How does an antibody grip a fairly flat stretch of β-strands, where cysteines and aromatic rings lie among acidic and basic side chains? Covering the nonpolar parts takes a close fit, while any charge buried along the way needs a partner to make up for the water it loses. That is the problem posed by this site on a heat-shock protein, possibly just one domain of it, from an unclassified Candidatus Omnitrophota bacterium.

The target sequence is: MWRFIMENEILKPTVCPNVLVKHDDKNEGLDVEVDLPAVDKNKIDLTLGESGFCVYAERDDEKYEGCFHLAHLVNKNKAKAKYENGLLKFNVPFKESIKEKNIRIE

The starting binder is an antibody Fv with this sequence: VH: QVQLQESGGGLVQPRGSLKLSCAASGFTDTSYDTNWVRQAPGKGLEWVARITTSSNGYATYYADSVRDRFTISRDDSQSMLYLQMNNLKTEDTGIYYCVRDRRAITFGYWGQGTTLTVSS VL: DIQLTQSPSSLAVSAGEKVTMNCKSSQNLQPYPNILGSLAWYRQKPGQSPKLLIYWTLFQDSGVPDRFTGSGSGTDFTLTISSVQAEDLAVYYCKQSSHPPTFGGGTKLEIK

In silico complex, binder last:
């Protein structure tokens, strides 16, 4: 009996979450924060590549979804992540050191 | 292991009707959109229809080529997807794939396909 | 609707060679530089259904060999196979995820 009723509700909007990326304190990797307020942490999906990451999350009234470029190549197998206070935080080491080296001249 | 299995294809005359089914197994929830995609003989892939989740009101979307002739539906209690096809045309001939989204990945899971032939 | 044009339409290479195939979109798939385009690559082996290889321009699906890599931005996207193997005989399709979803015409890869 719904032939004449237009659906006017109930799509959860999909939004791109806010992201902050910075070098960690030892300049050995990246610290990344993703703003995911009020999501079910058991439904957060974080996928990391060498030069980017994707995040999916859901709360009652919104879906969060986005894939982001990282300006450094990272070691995707060594990322560590936690979710606290509406923030998904992770650190991922650089794939190659970016620290300076003194070059010996032979 | 996750699987999608289509059934119901066959030989139908023009202006005839046929209903395709897709059984899903191994999936732990029903929170993803599902689709039909078809492939005419020797041709590429064409999206046909999409149905959203219960949280999105099971909204439906159709390619222009099938609008008003095809109806997509789902039964989440039985993990089934359906495509009712009416007023079939010879250009509807092809392999029909059941295709399901996977978190952040559209068209992440594909079935084996079922063949529809529309011929006099 | 967004059209995807793949090139070349077919090619034949020897096992071990590097292969590059292209997908060009009629519209920009990447409105912001730090957000990747939702462009996927699928492989369809003879007699089989399509299988996802690459999603969001550059991410390999689970179980996809490392020799398959995706790249690109804006309107221009590339699938690269670093060392082709006999099992890579297939047609490769790109697909974009805006509504309505559309596929490229495919690139047929043959192994000689």
């Amino acid at each position: 009996m719904w032939r004449f009723i237009m659906e006017n509700e109930i799509l959860k909007p999909t939004v791109c979450p806010n992201v902050l990326v910075k070098h960690d304190d030892k300049n050995e990797g990246l610290d990344v924060e993703v703003d995911l307020p009020a999501v079910d942490k058991n439904k957060i999906d974080l996928t990391l590549g060498e030069s980017g990451f994707c995040v999916y999350a859901e709360r009652d009234d919104e879906k969060y979804e986005g894939c982001f470029h990282l300006a450094h190549l990272v070691n995707k197998n060594k990322a560590k992540a936690k979710y606290e206070n509406g923030l998904l935080k992770f650190n991922v080491p650089f794939k190659e050191s970016i620290k300076e080296k003194n070059i010996r001249i032979e | 292991q996750v699987q999608l299995q289509e059934s119901g294809g066959g030989l139908v005359q023009p202006r005839g009707s046929l209903k395709l089914s897709c059984a899903a197994s191994g999936f732990t929830d029903t929170s993803y959109d599902t689709n039909w995609v078809r492939q005419a003989p020797g041709k590429g892939l064409e999206w046909v229809a999409r149905i959203t989740t219960s949280s999105n009101g099971y909204a439906t979307y159709y390619a222009d080529s099938v609008r008003d002739r095809f109806t997509i539906s789902r039964d989440d209690s039985q993990s089934m997807l359906y495509l009712q096809m009416n007023n079939l045309k010879t250009e509807d001939t092809g392999i029909y794939y059941c295709v399901r989204d996977r978190r952040a990945i559209t068209f992440g899971y594909w079935g084996q396909g079922t063949t529809l032939t529309v011929s006099s | 609707d967004i059209q995807l044009t793949q090139s070349p339409s077919s090619l034949a290479v020897s096992a071990g060679e590097k292969v590059t195939m292209n997908c060009k979109s009629s519209q920009n798939l990447q409105p912001y530089p730090n957000i990747l385009g939702s462009l996927a690559w699928y492989r369809q082996k003879p007699g089989q259904s399509p299988k996802l290889l690459i999603y969001w321009t550059l991410f390999q699906d689970s179980g996809v060999p490392d020799r398959f890599t995706g790249s690109g931005s804006g309107t221009d996207f590339t699938l690269t196979i670093s060392s082709v193997q006999a099992e890579d005989l297939a047609v490769y399709y790109c697909k974009q995820s805006s509504h309505p979803p559309t596929f490229g015409g495919g690139t047929k890869l043959e192994i000689k």

Binder residues are marked HC for heavy chain or LC for light chain, and numbering runs sequentially along each chain. Nobody has measured binding here: every structure and outcome is a computer prediction. Each round makes one replacement in the current lead, which at first is the starting Fv.

Someone claims that F to T at LC position 59 makes a better binder. Do you agree? Disagree; it is predicted to bind worse. LC F59, in CDR-L2, lies across target T47, L48, G49, G52, F53, C54 and C67. With threonine, the complex cannot be modelled reliably. Glycines leave room for a ring to settle against the backbone, and a small polar side chain probably covers too little of that surface.

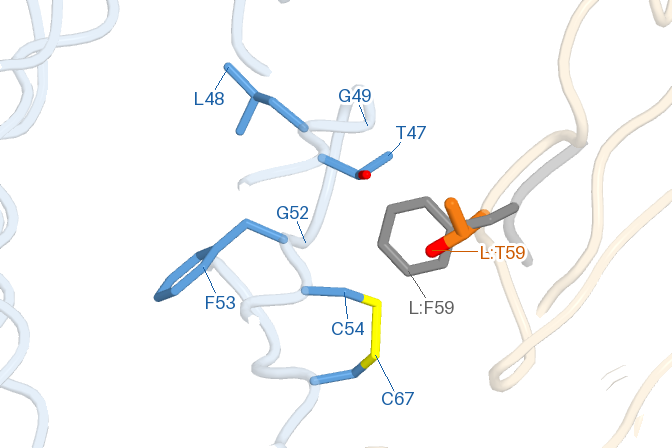
F to T at LC position 59 is shown near target T47, G52, F53, C54 and C67, with the old side chain gray, the new one orange and target residues blue. Here and below, any dashes link polar atoms that lie close in one sampled model; the description keeps to bonds found in a majority of the models.

Is W to L at LC position 56 going to weaken binding? Yes, the prediction is worse. This CDR-L2 tryptophan rests on target C54 and C67, and the leucine variant has no dependable placement. Leucine is still hydrophobic, so the loss may lie in the broad indole face, which suits polarizable sulfur atoms.

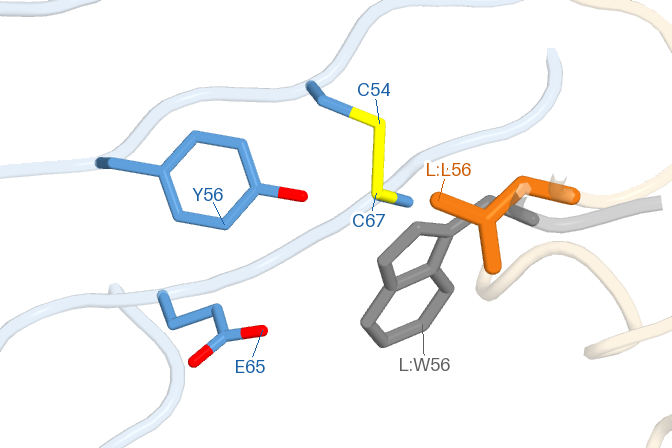
W to L at LC position 56 is shown with target C54, Y56, E65 and C67.

What is F to S at LC position 59 likely to do to binding? Likely diminish it. Serine is even smaller than threonine, and again no trustworthy complex emerges. It presumably leaves bare much of the patch that LC F59 covers, from target T47 across to C67.

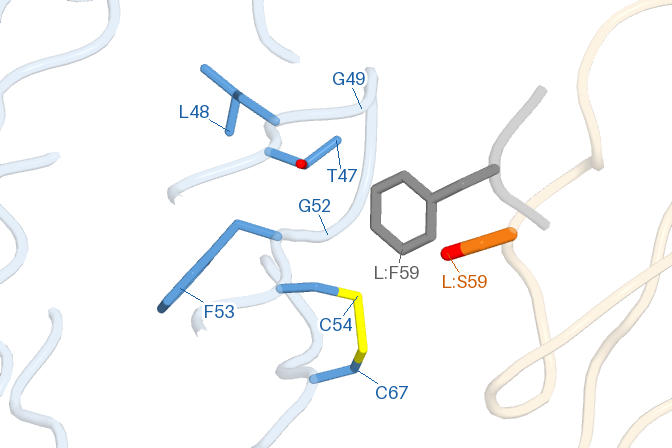
F to S at LC position 59 is shown with target T47, G52, F53, C54 and C67.

Would you categorise Y to M at LC position 55 as affinity-enhancing, affinity-reducing or affinity-neutral? Affinity-reducing, by prediction. This framework tyrosine only grazes target T47 and C54, yet with methionine the binding geometry becomes uncertain. Such light contacts hardly explain the result, though the ring may help support the adjoining CDR-L2.

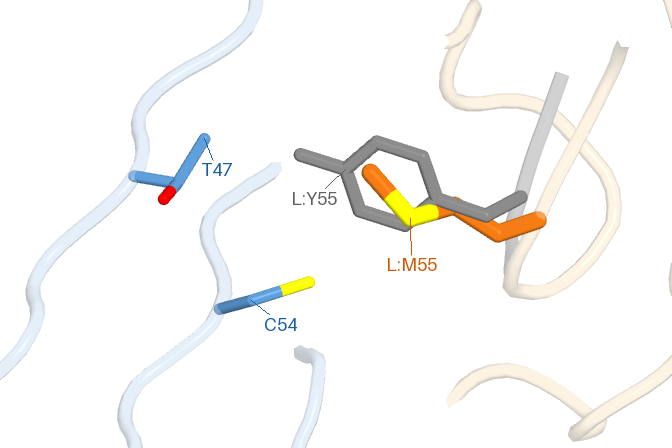
Y to M at LC position 55 is shown with target T47 and C54.

What would you expect from F to V at LC position 59? Expect weaker binding. Valine is nonpolar, but like threonine and serine it gives no reliable replacement for the ring's contacts around target G52, F53 and C54. Together, the three variants suggest that this position needs size and a flat face as well as hydrophobicity.

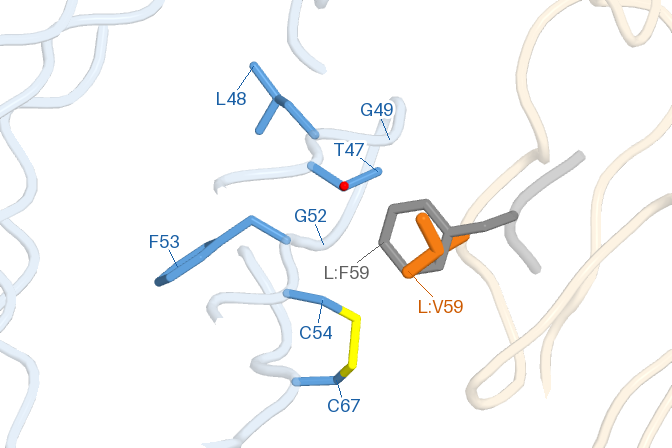
F to V at LC position 59 is shown with target T47, G52, F53, C54 and C67.

Which direction does binding move with I to P at LC position 35? Downward, in the model. LC I35, in CDR-L1, nestles against target C16 and F68, whereas the proline variant cannot be placed with confidence. Proline has less reach and restricts the backbone, which could disturb the neighbouring LC N34 and L36, both hydrogen-bonded to the target's main chain.

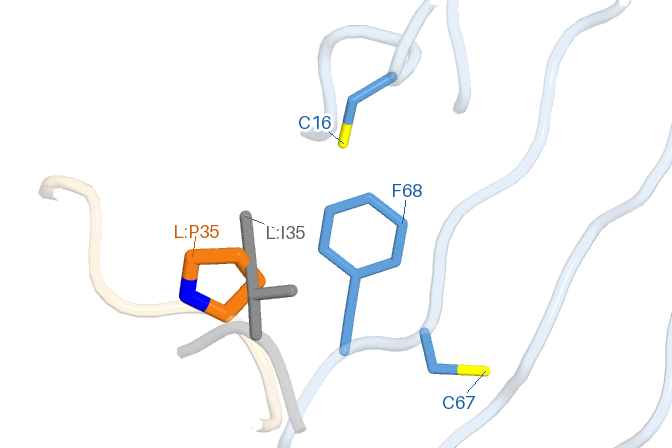
I to P at LC position 35 is shown with target C16, C67 and F68.

Suppose the claim is that S to I at HC position 54 improves on the current lead. Do you agree? Disagree; predicted binding is about equal. The CDR-H2 serine has no consistent contact with the target, and isoleucine just brushes target I10. So glancing a contact probably buries too little surface to matter, and the replacement is not kept.

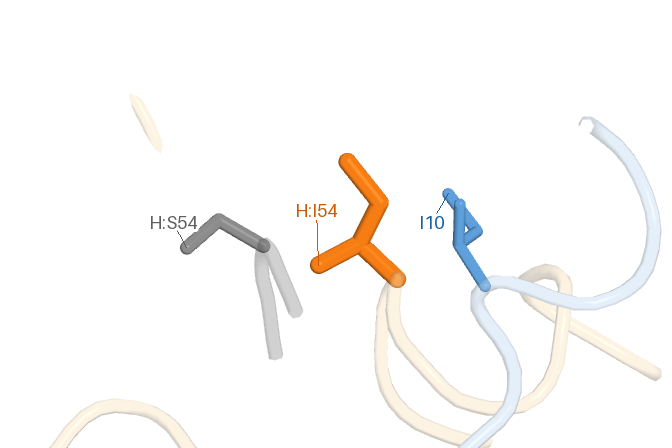
S to I at HC position 54 is shown with target I10.

Will L to H at LC position 36 make the antibody bind worse? Yes, it is predicted to. LC L36, in CDR-L1, forms a main-chain hydrogen bond with target C67 and lays its side chain against C67 and F68. With histidine, the model finds no convincing arrangement. The backbone could in principle make the same bond, so the polar, rigid imidazole is the likely misfit.

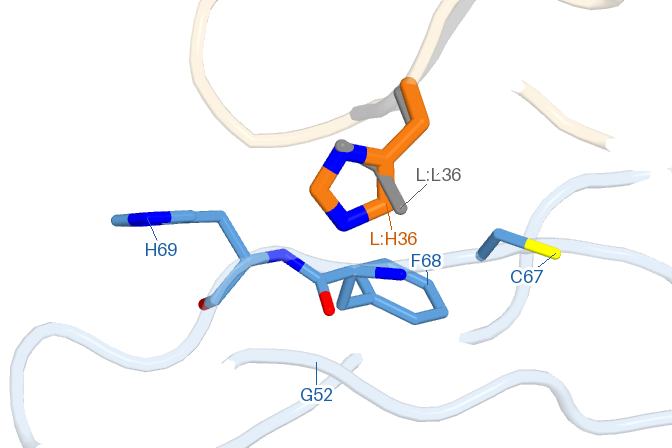
L to H at LC position 36 is shown with target G52, C67, F68 and H69, the variant laid onto the earlier design's pose.

How is L to D at LC position 36 likely to affect binding? It will likely diminish it. Aspartate also leaves the complex ill-defined. In leucine's place against target C67 and F68, a carboxylate would shed water for nonpolar neighbours, a plausible reason for the drop.

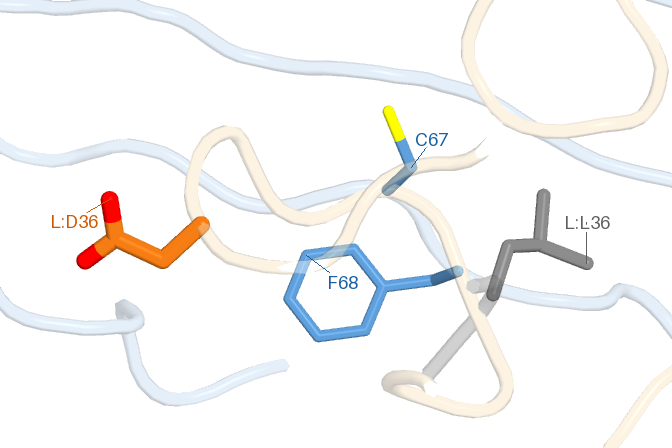
L to D at LC position 36 is shown with target C67 and F68, the variant laid onto the earlier design's pose.

Is G to Y at HC position 57 affinity-enhancing, affinity-reducing or affinity-neutral? Affinity-neutral, as computed. This CDR-H2 glycine has no lasting target contact to lose. The variant's placement is uncertain, however, so there is no telling whether the tyrosine finds a partner. The current lead stays.

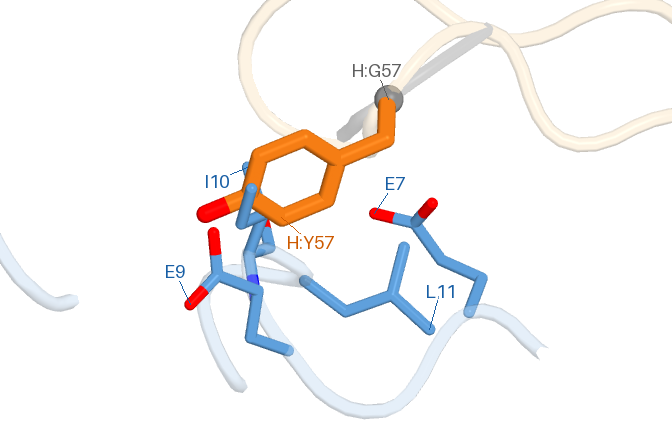
G to Y at HC position 57 is shown with target E7, E9, I10 and L11, the variant laid onto the earlier design's pose.

What should you expect after N to S at HC position 56? Expect roughly unchanged binding. The CDR-H2 asparagine skims target I10, L11, K12 and K63, while the shorter serine skims only K63. The lost contacts apparently contribute little at this stage, and the asparagine is retained.

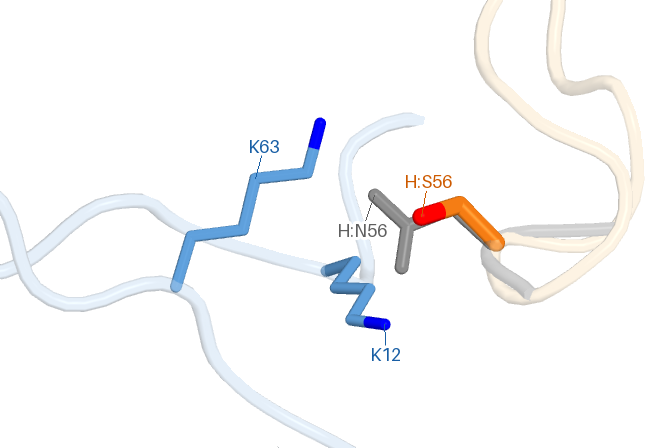
N to S at HC position 56 is shown with target K12 and K63, the old binder laid onto the new pose.

Which way does binding go with R to Y at HC position 103? Downward, the prediction says. HC R103, in CDR-H3, lies against target Y56, where a positively charged side chain can interact favorably with the ring. Tyrosine could stack in principle, but no reliable complex results, suggesting that arginine's charge or flexible reach matters.

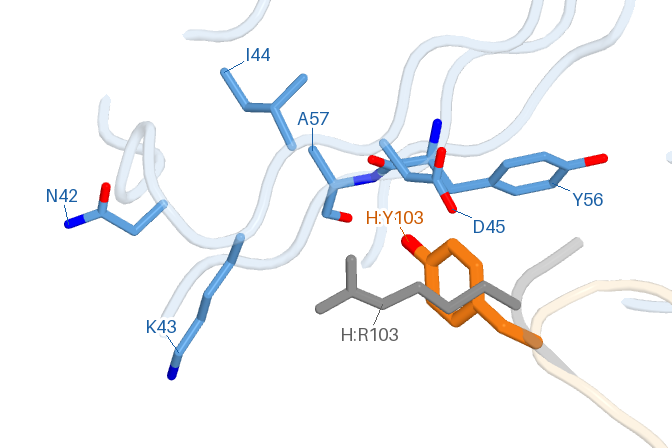
R to Y at HC position 103 is shown with target D45, Y56 and nearby residues.

The next claim is that S to E at HC position 55 gives a better binder. Do you agree? Agree; it is predicted to bind better. The CDR-H2 serine makes only faint contact with target I10, L11 and K12. As the antibody shifts on the target, glutamate packs against K12 and forms a salt bridge with K63. It also comes close to the like charge of target E58, but the two lysines seem to outweigh that repulsion. This variant becomes the current lead.

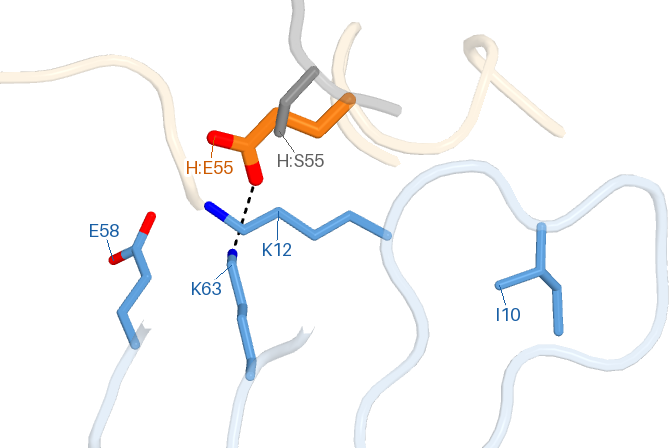
S to E at HC position 55 is shown with target I10, K12, E58 and K63.

Is S to R at LC position 97 going to weaken binding? Yes, the modelled binding is worse. The CDR-L3 serine just grazes target W2, whereas arginine forms a salt bridge with target E65. The antibody also moves, so that HC N56 gains packing on target L11 and LC F59 loses its packing on target T47. The new ion pair may not repay the disturbance at the phenylalanine, a reminder to judge a contact along with its side effects.

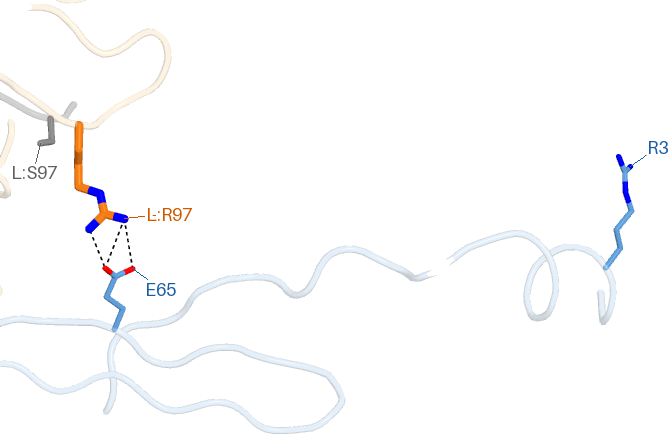
S to R at LC position 97 is shown with target R3 and E65.

What is L to W at LC position 36 likely to do? Likely diminish binding, and by a lot. In the current lead, LC L36 keeps its backbone bond to target C67 and fits against C67, F68 and H69. With tryptophan, no credible complex is found. The indole is probably too bulky, and alongside histidine and aspartate it points to a need for a nonpolar side chain of about leucine's size.

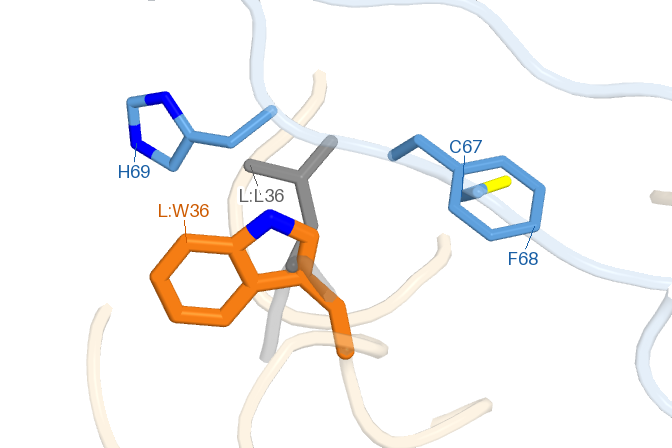
L to W at LC position 36 is shown with target C67, F68 and H69.

How would you categorise A to L at HC position 104: enhancing, reducing or neutral for affinity? Strongly affinity-enhancing, by prediction. The CDR-H3 alanine scarcely reaches target E65. Leucine packs against target C54, Y56 and E65, and a hydrogen bond forms from its backbone to E65. The antibody resettles, with LC F59 gaining packing on target C67 but losing it on G49, and HC E55 giving up its salt bridge to target K63. Filling the space over the strands appears to be worth much more than those losses. The replacement joins HC E55 in the current lead.

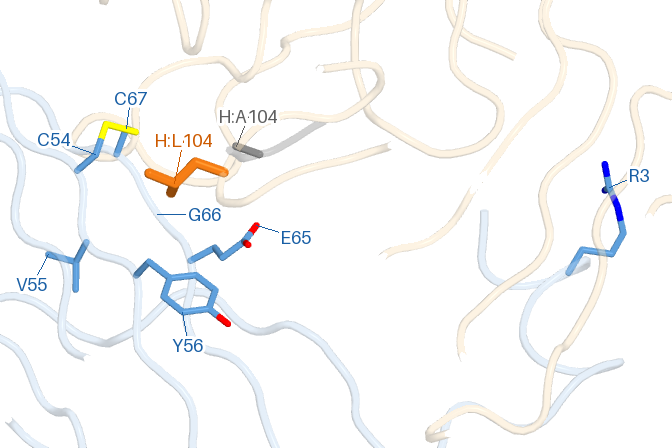
A to L at HC position 104 is shown with target C54, Y56, E65 and nearby residues.

What would you expect from R to Y at HC position 103 in this new background? Expect much weaker binding. HC R103 now forms a salt bridge with target D45 as well as resting on Y56, and the tyrosine variant again lacks a dependable placement. A neutral ring cannot supply that ion pair, which may be why the predicted cost is larger than before.

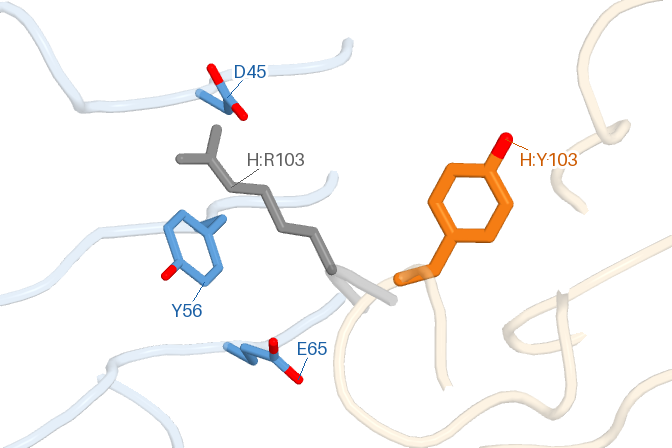
R to Y at HC position 103 is shown with target D45, Y56 and E65, the variant laid onto the earlier design's pose.

The best design overall carries two replacements, S to E at HC position 55 and A to L at HC position 104. It is predicted to bind far better than the starting Fv, with a confidently modelled interface.

Its sequence is: VH: QVQLQESGGGLVQPRGSLKLSCAASGFTDTSYDTNWVRQAPGKGLEWVARITTSENGYATYYADSVRDRFTISRDDSQSMLYLQMNNLKTEDTGIYYCVRDRRLITFGYWGQGTTLTVSS VL: DIQLTQSPSSLAVSAGEKVTMNCKSSQNLQPYPNILGSLAWYRQKPGQSPKLLIYWTLFQDSGVPDRFTGSGSGTDFTLTISSVQAEDLAVYYCKQSSHPPTFGGGTKLEIK

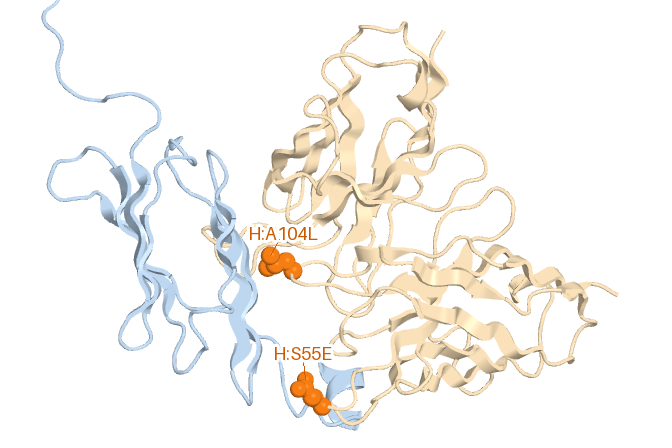
The whole final complex is shown with the target pale blue, the binder pale orange and the side chains that differ from the start as orange spheres.

So what does this target want from a binder? The predictions favor close nonpolar coverage of the strands around target C54 and C67. That means large aromatic side chains at LC F59 and LC W56, and a leucine at HC position 104 to reach target C54, Y56 and E65. In CDR-L1, they favor the aliphatic LC I35 and L36 against target F68, with the backbones of LC N34 and L36 bonded to target H69 and C67. LC Y55 is also worth keeping despite its light contact.

Around this core, the predictions favor matched charges. HC R103 pairs with target D45 while lying on Y56, and HC E55 ends up paired with target K12. HC N56 and HC S31 add hydrogen bonds with target K12 and K63, respectively, while the replacements tried at HC positions 54, 56 and 57 make little predicted difference.

The models argue against shrinking the CDR-L2 aromatics, putting proline at LC position 35, placing a polar, charged or oversized side chain at LC position 36, and trading HC R103 for tyrosine. They also caution against a new salt bridge, like that from arginine at LC position 97, when it comes at the expense of existing packing.